# Nanobody mutations against a PilZ domain-containing protein

Target, a PilZ domain-containing protein from Bacillaceae: MRYRREESFRYKFITPLYCFYSIGNKEEQLKDGKILDLSPNGLRLETSIDLPLATTSIHLTFGLNSNSIRVTGDIQWKKTYSKTCIAGLQLQNDEALKQKIINELKEYVKRERKSGLLNKH

Starting nanobody binder, numbered sequentially: EVQLVESGGGLVQPGGSLRLSCTTSTSISSLLRLGWYRQAPGKQRELVASISRRRTPNYADSMKGRFTISRDNARNTVFLEMNNLTTEDTAVYYCNAIRRESPEELVPYWGQGTQVTVSS

Co-folded model of the target and the binder:
Amino acid sequence: MRYRREESFRYKFITPLYCFYSIGNKEEQLKDGKILDLSPNGLRLETSIDLPLATTSIHLTFGLNSNSIRVTGDIQWKKTYSKTCIAGLQLQNDEALKQKIINELKEYVKRERKSGLLNKH
Amino acid sequence: EVQLVESGGGLVQPGGSLRLSCTTSTSISSLLRLGWYRQAPGKQRELVASISRRRTPNYADSMKGRFTISRDNARNTVFLEMNNLTTEDTAVYYCNAIRRESPEELVPYWGQGTQVTVSS
């Protein structure tokens, strides 16, 4: 029997997706970052500052199409480079938010393919 | 909805100065953050400066020392003072505001942009 498997729809952005994030409950210290890839369960975040590894949540806001999406993620790992930090986040999404992300990503991919003449060849 | 209107862009020679203004349709004391972004041809939009409700500024590293962000709550206006301009500063400059619309939703708003051209 083929078990119905939750499809992990992960998309690597050709141009990293701009986002706003805050560390912990410090909403007034909103910072800018870039999302390198996104799935219903996780994302990779690129920042210009080092990120804490201790049990600190990151709240992110971004738009794929016209709607704002807000997620909360827990840093699972980070890699610090000379001018950037890249972190892997596990998202705290309920099923409705996971489905919203799937739907928004599918629409985004369709639009990027239509406008992306770089998919020549 | 928050409407943002930028002004103060134009043509300036290298070494010159400009002050950009952005007037908001709502009280800026109610906005979570205000900021200036820019986008040069062929490049991604990038943060230039932002300022919190508590007037704490934040600058992109490349802008430090040359640019100053400030806000005037009574006039619902945020400013960007740009000094020692170079051709690398040529871009469309966008005003940005972030408002909490609900407990679950932060919404960014963008102006139409104002062109800054640094050219001899």
């Amino acid at each position: 029997m083929r078990y119905r498997r939750e499809e992990s729809f992960r998309y690597k952005f050709i141009t990293p997706l701009y986002c706003f994030y805050s560390i912990g409950n410090k909403e007034e210290q909103l910072k800018d970052g870039k999302i390198l890839d996104l799935s219903p369960n996780g994302l990779r975040l690129e920042t210009s500052i080092d990120l804490p590894l201790a049990t600190t949540s990151i709240h992110l806001t971004f738009g794929l199409n016209s709607n704002s999406i807000r997620v909360t993620g827990d840093i699972q790992w980070k890699k610090t480079y000379s001018k950037t930090c890249i972190a892997g986040l596990q998202l705290q999404n309920d099923e409705a938010l996971k489905q919203k992300i799937i739907n928004e990503l599918k629409e985004y991919v369709k639009r990027e393919r239509k406008s992306g003449l770089l998919n020549k060849h | 909805e928050v409407q943002l209107v930028e002004s103060g862009g134009g043509l300036v020679q290298p070494g010159g100065s400009l002050r950009l203004s952005c007037t908001t349709s709502t009280s800026i004391s109610s906005l979570l953050r205000l900021g200036w972004y820019r986008q040069a041809p062929g490049k991604q939009r990038e943060l230039v400066a932002s300022i919190s409700r508590r007037r704490t500024p934040n600058y992109a590293d490349s802008m430090k020392g040359r640019f100053t962000i400030s806000r005037d709550n009574a006039r619902n206006t945020v400013f960007l003072e740009m000094n020692n301009l170079t051709t690398e500063d040529t871009a469309v400059y966008y005003c940005n505001a972030i408002r909490r619309e609900s407990p679950e939703e932060l919404v960014p708003y963008w102006g139409q942009g104002t062109q800054v051209t640094v050219s001899s």

All structures and binding changes here are computed predictions, not measurements.

## 1. L32Y/L34M/E104P

In the starting binder, CDR1 residue L32 rests against target E27, L34 has no stable target contact, and CDR3 residue E104 grazes target R70. The predicted effect is a far looser hold on the target.

The mutant cannot be placed reliably. Position 34 usually faces a nanobody's core, so methionine may disturb CDR1 from beneath, but the three effects are inseparable. The starting binder remains the working design.

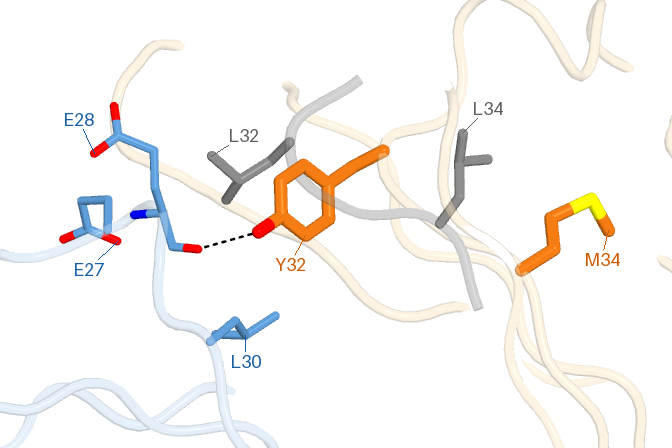
L32Y and L34M near target E27, E28 and L30, with old side chains gray, new ones orange and target residues blue. The close-ups each come from a single predicted structure, whose polar contacts are dashed; some don't hold up in repeat predictions, and the text doesn't count them.

## 2. L32F/I98R/P108E

Binder L32 touches target E27, while I98 and P108 cover target F20, and I98 also meets target L30. This mutant is likely to bind far less avidly than the working design.

No dependable complex emerges. Placing two charges against a hydrophobic patch is a plausible cause, since charged groups are costly to strip of water.

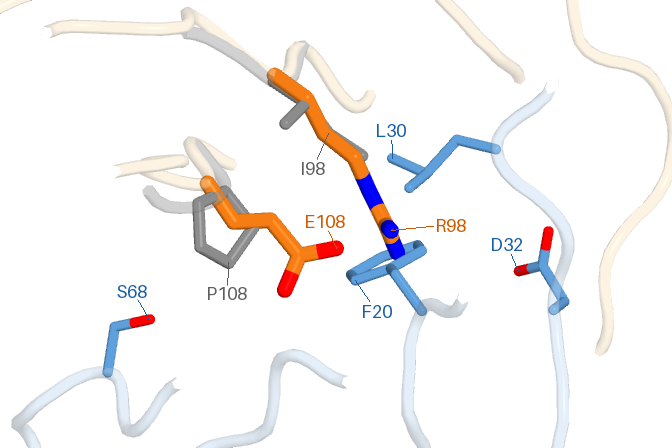
I98R and P108E overlaid on the earlier pose, with target F20, L30, D32 and S68.

## 3. L32Y/E105N/L106V

Binder L32 contacts target E27, and E105 has no lasting partner. L106 lies against target L30 and R70, with a backbone hydrogen bond to target S68. Per the model, binding moves upward, and this mutant becomes the working design.

Y32 now meets target L30, and N105 meets target R70. V106 sits against target L30 and T61, and its backbone bonds to target R70. Binder E104 gains target H59 and P108 gains target T61, although some contacts disappear, including the salt bridge from R53 to target E28. The shorter valine may help CDR3 settle against the target's strands, but no mutation can be credited alone.

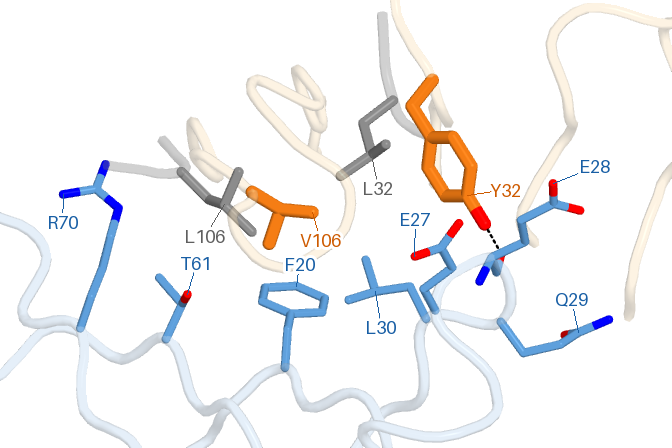
L106V and L32Y with target F20, E27, L30, T61 and R70.

## 4. P103G/V106L/V107A

In the binder's CDR3, P103 touches target E27, V106 contacts target L30 and T61, and V107 skims target R70. Predicted binding deteriorates sharply versus the working design.

The new contacts are unresolved. Glycine and alanine may slacken the loop, and leucine may no longer fit where valine has settled.

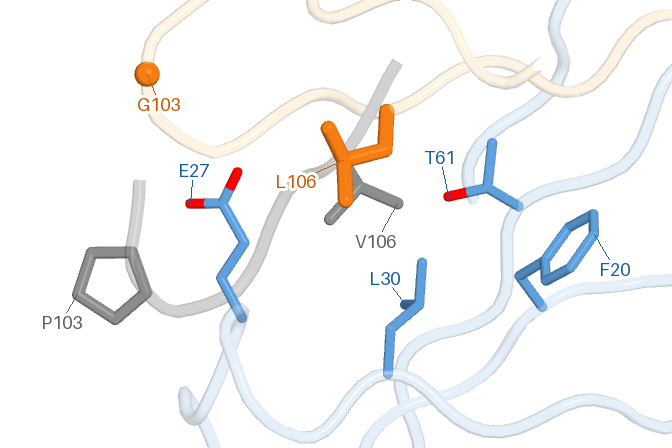
V106L and P103G with target F20, E27, L30 and T61.

## 5. R33K/P103Y/V106E

Binder R33 forms a salt bridge with target D32, P103 meets target E27, and V106 covers target L30 and T61. The modelled hold becomes much looser.

No convincing binding mode appears. Glutamate probably suits the largely nonpolar site at 106 poorly, and lysine keeps arginine's charge without its reach or hydrogen-bonding geometry.

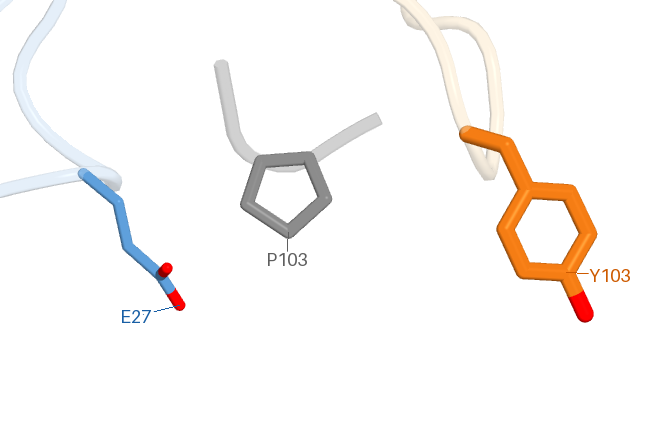
P103Y overlaid on the earlier pose, beside target E27.

## 6. R33K/N105D/P108Y

Binder R33 pairs with target D32, N105 leans on target R70, and P108 fits against target F20 and T61. The mutant is expected to bind far less avidly than the working design.

Its position on the target is uncertain. Tyrosine may be too large for the proline's space, or lysine may weaken the salt bridge.

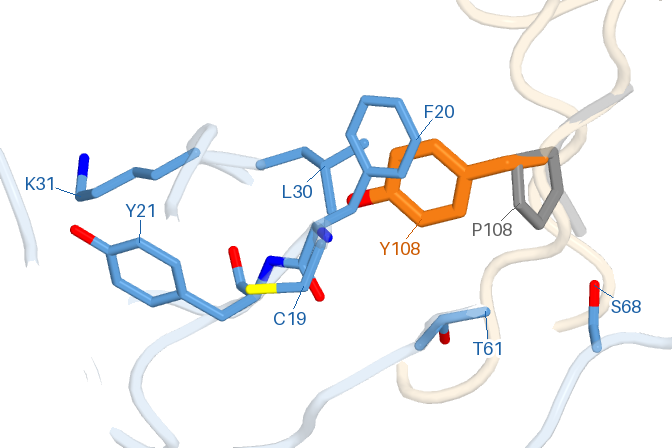
P108Y overlaid on the earlier pose, among target residues including F20, L30 and T61.

## 7. E104P/V106L

Binder E104 contacts target H59, and V106 contacts target L30 and T61. Computed binding moves steeply downward relative to the working design.

There is no trustworthy complex to inspect. Both mutants that restore L106 fare badly, which suggests that this loop arrangement prefers valine, though neither tests it alone.

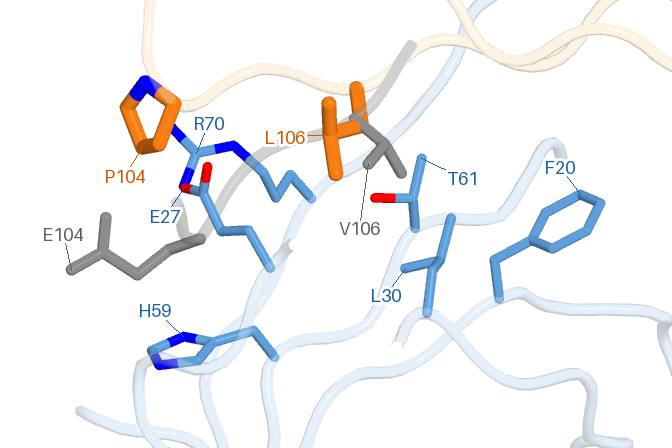
V106L and E104P with target L30, H59, T61 and R70.

## 8. Y32R/R100F/E104S

Binder Y32 lies against target L30, R100 hydrogen-bonds to the backbone of target E27, and E104 touches target H59. Binding is predicted to deteriorate greatly.

The mutant finds no clear placement. Phenylalanine cannot supply the side-chain hydrogen bond of R100, and arginine at 32 may be a poorer partner for the target's leucine.

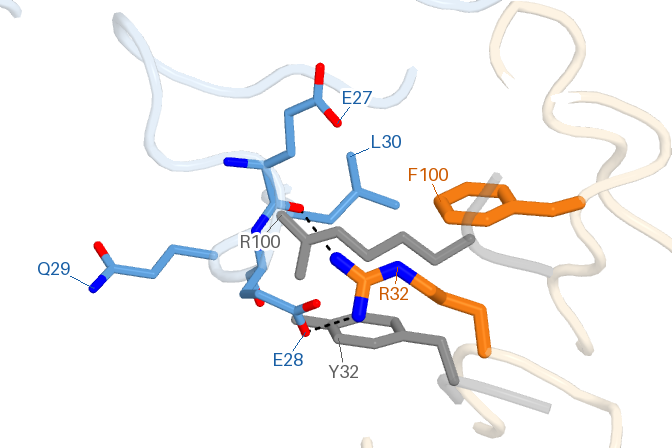
Y32R and R100F with target E27, E28, Q29 and L30.

## 9. R33L/E104Y/P108W

Binder R33 bridges to target D32, E104 meets target H59, and P108 meets target F20 and T61. The computed result is a far looser grip.

No reliable structure results. Leucine cannot form the salt bridge, and tryptophan probably crowds target F20.

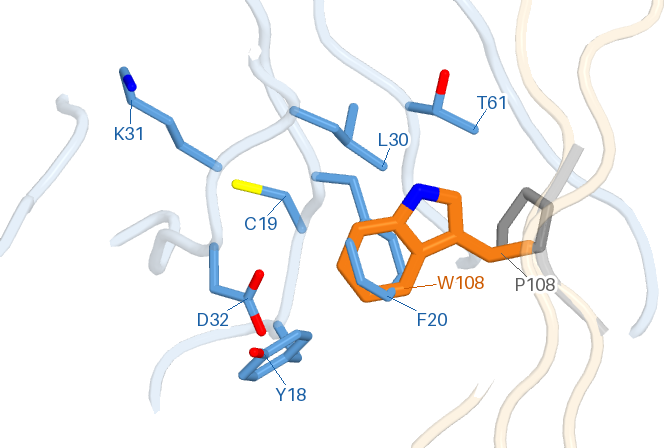
P108W overlaid on the earlier pose, with target Y18, F20, L30, D32 and T61.

## 10. P57I/P103Y/N105E

Binder P57, in CDR2, has no consistent target contact. P103 touches target E27, and N105 touches target R70. The mutant is predicted to bind more avidly and becomes the working design.

Y103 reaches target N25 and H59, and Y32 gains a hydrogen bond to the backbone of target L30. I57 still has no steady partner, and E105 only brushes target R70. The tyrosine's larger surface is a plausible source of the gain, though it is not isolated. Its acceptance here suggests that mutant 5 suffers from R33K or V106E.

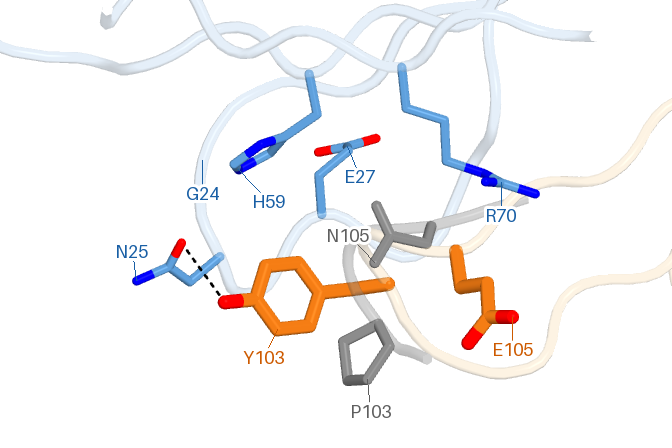
P103Y and N105E with target G24, N25, E27, H59 and R70.

## 11. R33N/E104A/V107Q

Binder R33 engages both target D32 and the backbone of target L30. E104 contacts target H59, and V107 grazes target R70. Per the model, binding falls far below that of the working design.

The interface cannot be defined. Asparagine is neutral and probably too short to replace arginine's two interactions, although the CDR3 mutations may also contribute.

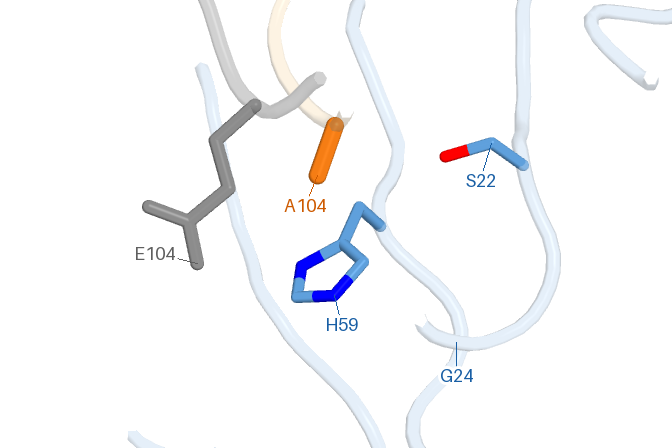
E104A with target S22, G24 and H59.

## 12. Y32F/I98Y/V106Q

Binder Y32, I98 and V106 all touch target L30, and Y32 also bonds to its backbone. I98 additionally meets target F20, and V106 meets target T61. Modelled binding deteriorates severely.

No credible arrangement is found. Losing a hydroxyl at 32, adding bulk at 98 and adding polarity at 106 could each upset this hydrophobic cluster.

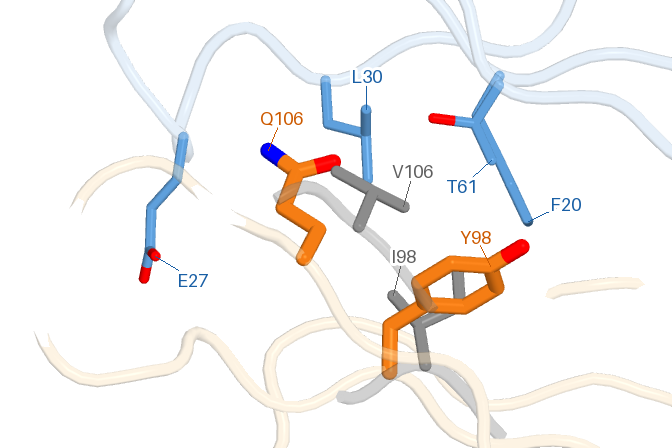
V106Q and I98Y with target F20, E27, L30 and T61.

## 13. R33G/E104F/V107M

Binder R33 holds target D32 and the L30 backbone, E104 rests on target H59, and V107 lightly contacts target R70. The predicted hold is far looser.

The mutant cannot be positioned with confidence. Glycine removes the side chain at 33 entirely, and the result fits an anchoring role for arginine, though two other residues change with it.

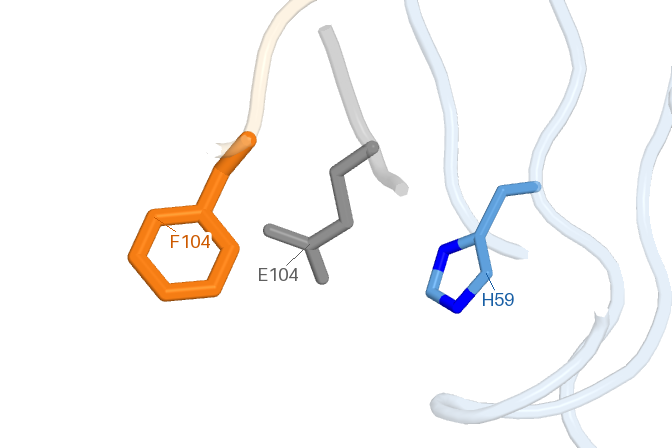
E104F overlaid on the earlier pose, beside target H59.

## 14. R53K/E104P

Binder R53, in CDR2, has no persistent target contact, while E104 touches target H59. The mutant is likely to bind more avidly, by the model's estimate, and becomes the working design.

K53 remains without a partner, and P104 keeps the contact with target H59. Neighboring Y103 gains contact with target S22 and hydrogen bonds to the backbones of target I23 and G24. Proline may stiffen CDR3 in a shape that presents the tyrosine well, although R53K could contribute. E104P also appears in mutants 1 and 7, which lack Y103 and carry other mutations, so its value may depend on context.

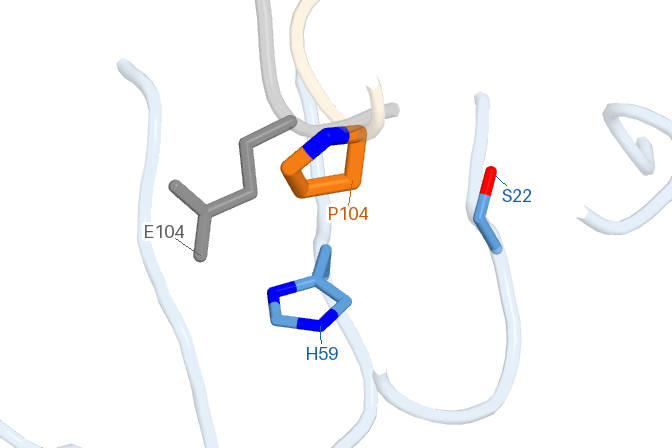
E104P with target S22 and H59.

## 15. I98T/E101T/Y103I

Binder I98 covers target F20 and L30, and E101 forms a salt bridge with target R70. Y103 lies along target S22 and G24 through E28, bonding to the backbones of target I23, G24 and K26. Computed binding moves sharply downward.

T98 keeps both contacts, but T101 loses the salt bridge and I103 only skims target N25 and E27. Binder Y32 shifts its hydrogen bond from target L30 to E28, and Y37 gains one to target Y18. The losses at 101 and 103 probably explain much of the drop.

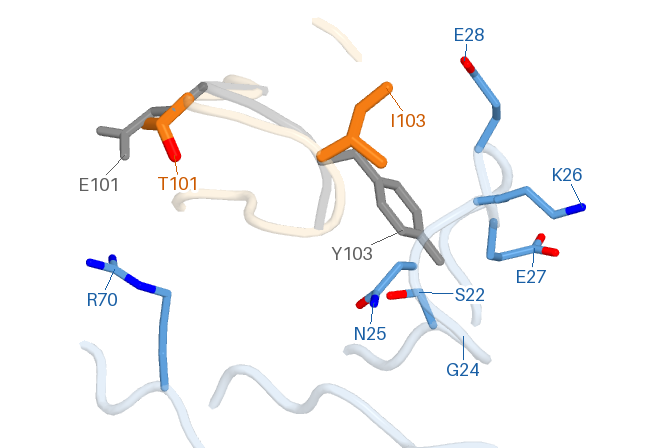
Y103I and E101T with target S22, G24 through E28, and R70.

## 16. Y32E/N96D/Y103R

Binder Y32 contacts and hydrogen-bonds to target L30, N96 brushes target F20, and Y103 engages the target loop around G24 to E28. Predicted binding deteriorates greatly versus the working design.

No well-defined complex remains. The new carboxylates may be unwelcome near target F20 and L30, and arginine may not reproduce the tyrosine's fit, despite the loop's acidic residues.

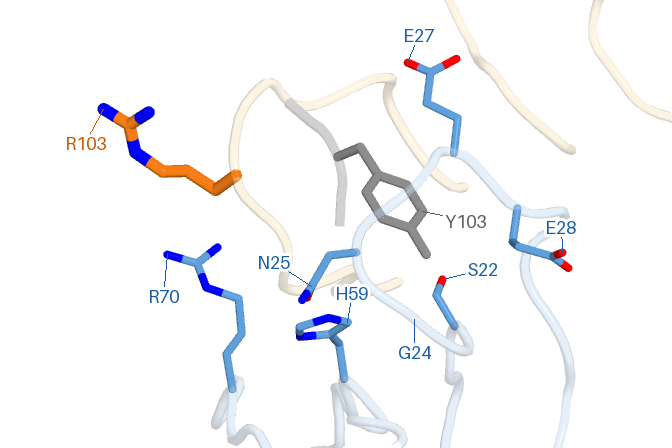
Y103R overlaid on the earlier pose, with target S22, G24, N25, E27, E28 and H59.

## The final design and what the target wants

The best design is mutant 14, which differs from the start by L32Y/R53K/P57I/P103Y/E104P/L106V. It is predicted to bind far better than the starting nanobody, and its modelled interface is moderately confident.

Final sequence: EVQLVESGGGLVQPGGSLRLSCTTSTSISSLYRLGWYRQAPGKQRELVASISKRRTINYADSMKGRFTISRDNARNTVFLEMNNLTTEDTAVYYCNAIRRESYPEVVPYWGQGTQVTVSS

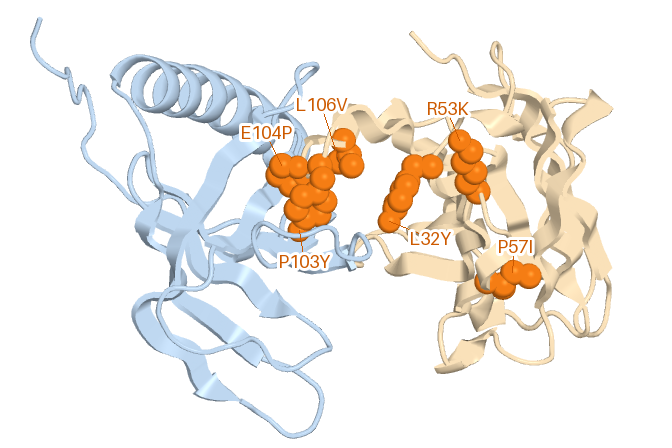
The final complex, with the target pale blue, the binder pale orange and side chains that differ from the start as orange spheres.

The predictions favor compact nonpolar binder residues, I98, V106 and P108, over target F20, L30 and T61, with framework Y37 and W110 also covering target F20. Around that patch, they favor polar anchors: R33 and Y37 to target D32, Y32 and R100 to the target backbone, Q44 to target K34, and E101 and E105 to target R70. They also favor tyrosine at 103, followed by proline, to engage the backbone of target I23, G24 and K26.

They disfavor replacing binder R33, adding charge or bulk at 98, 106 or 108, placing a charge at 32, and giving up Y103. Every mutant combines several mutations, so each of these single-position preferences is an inference.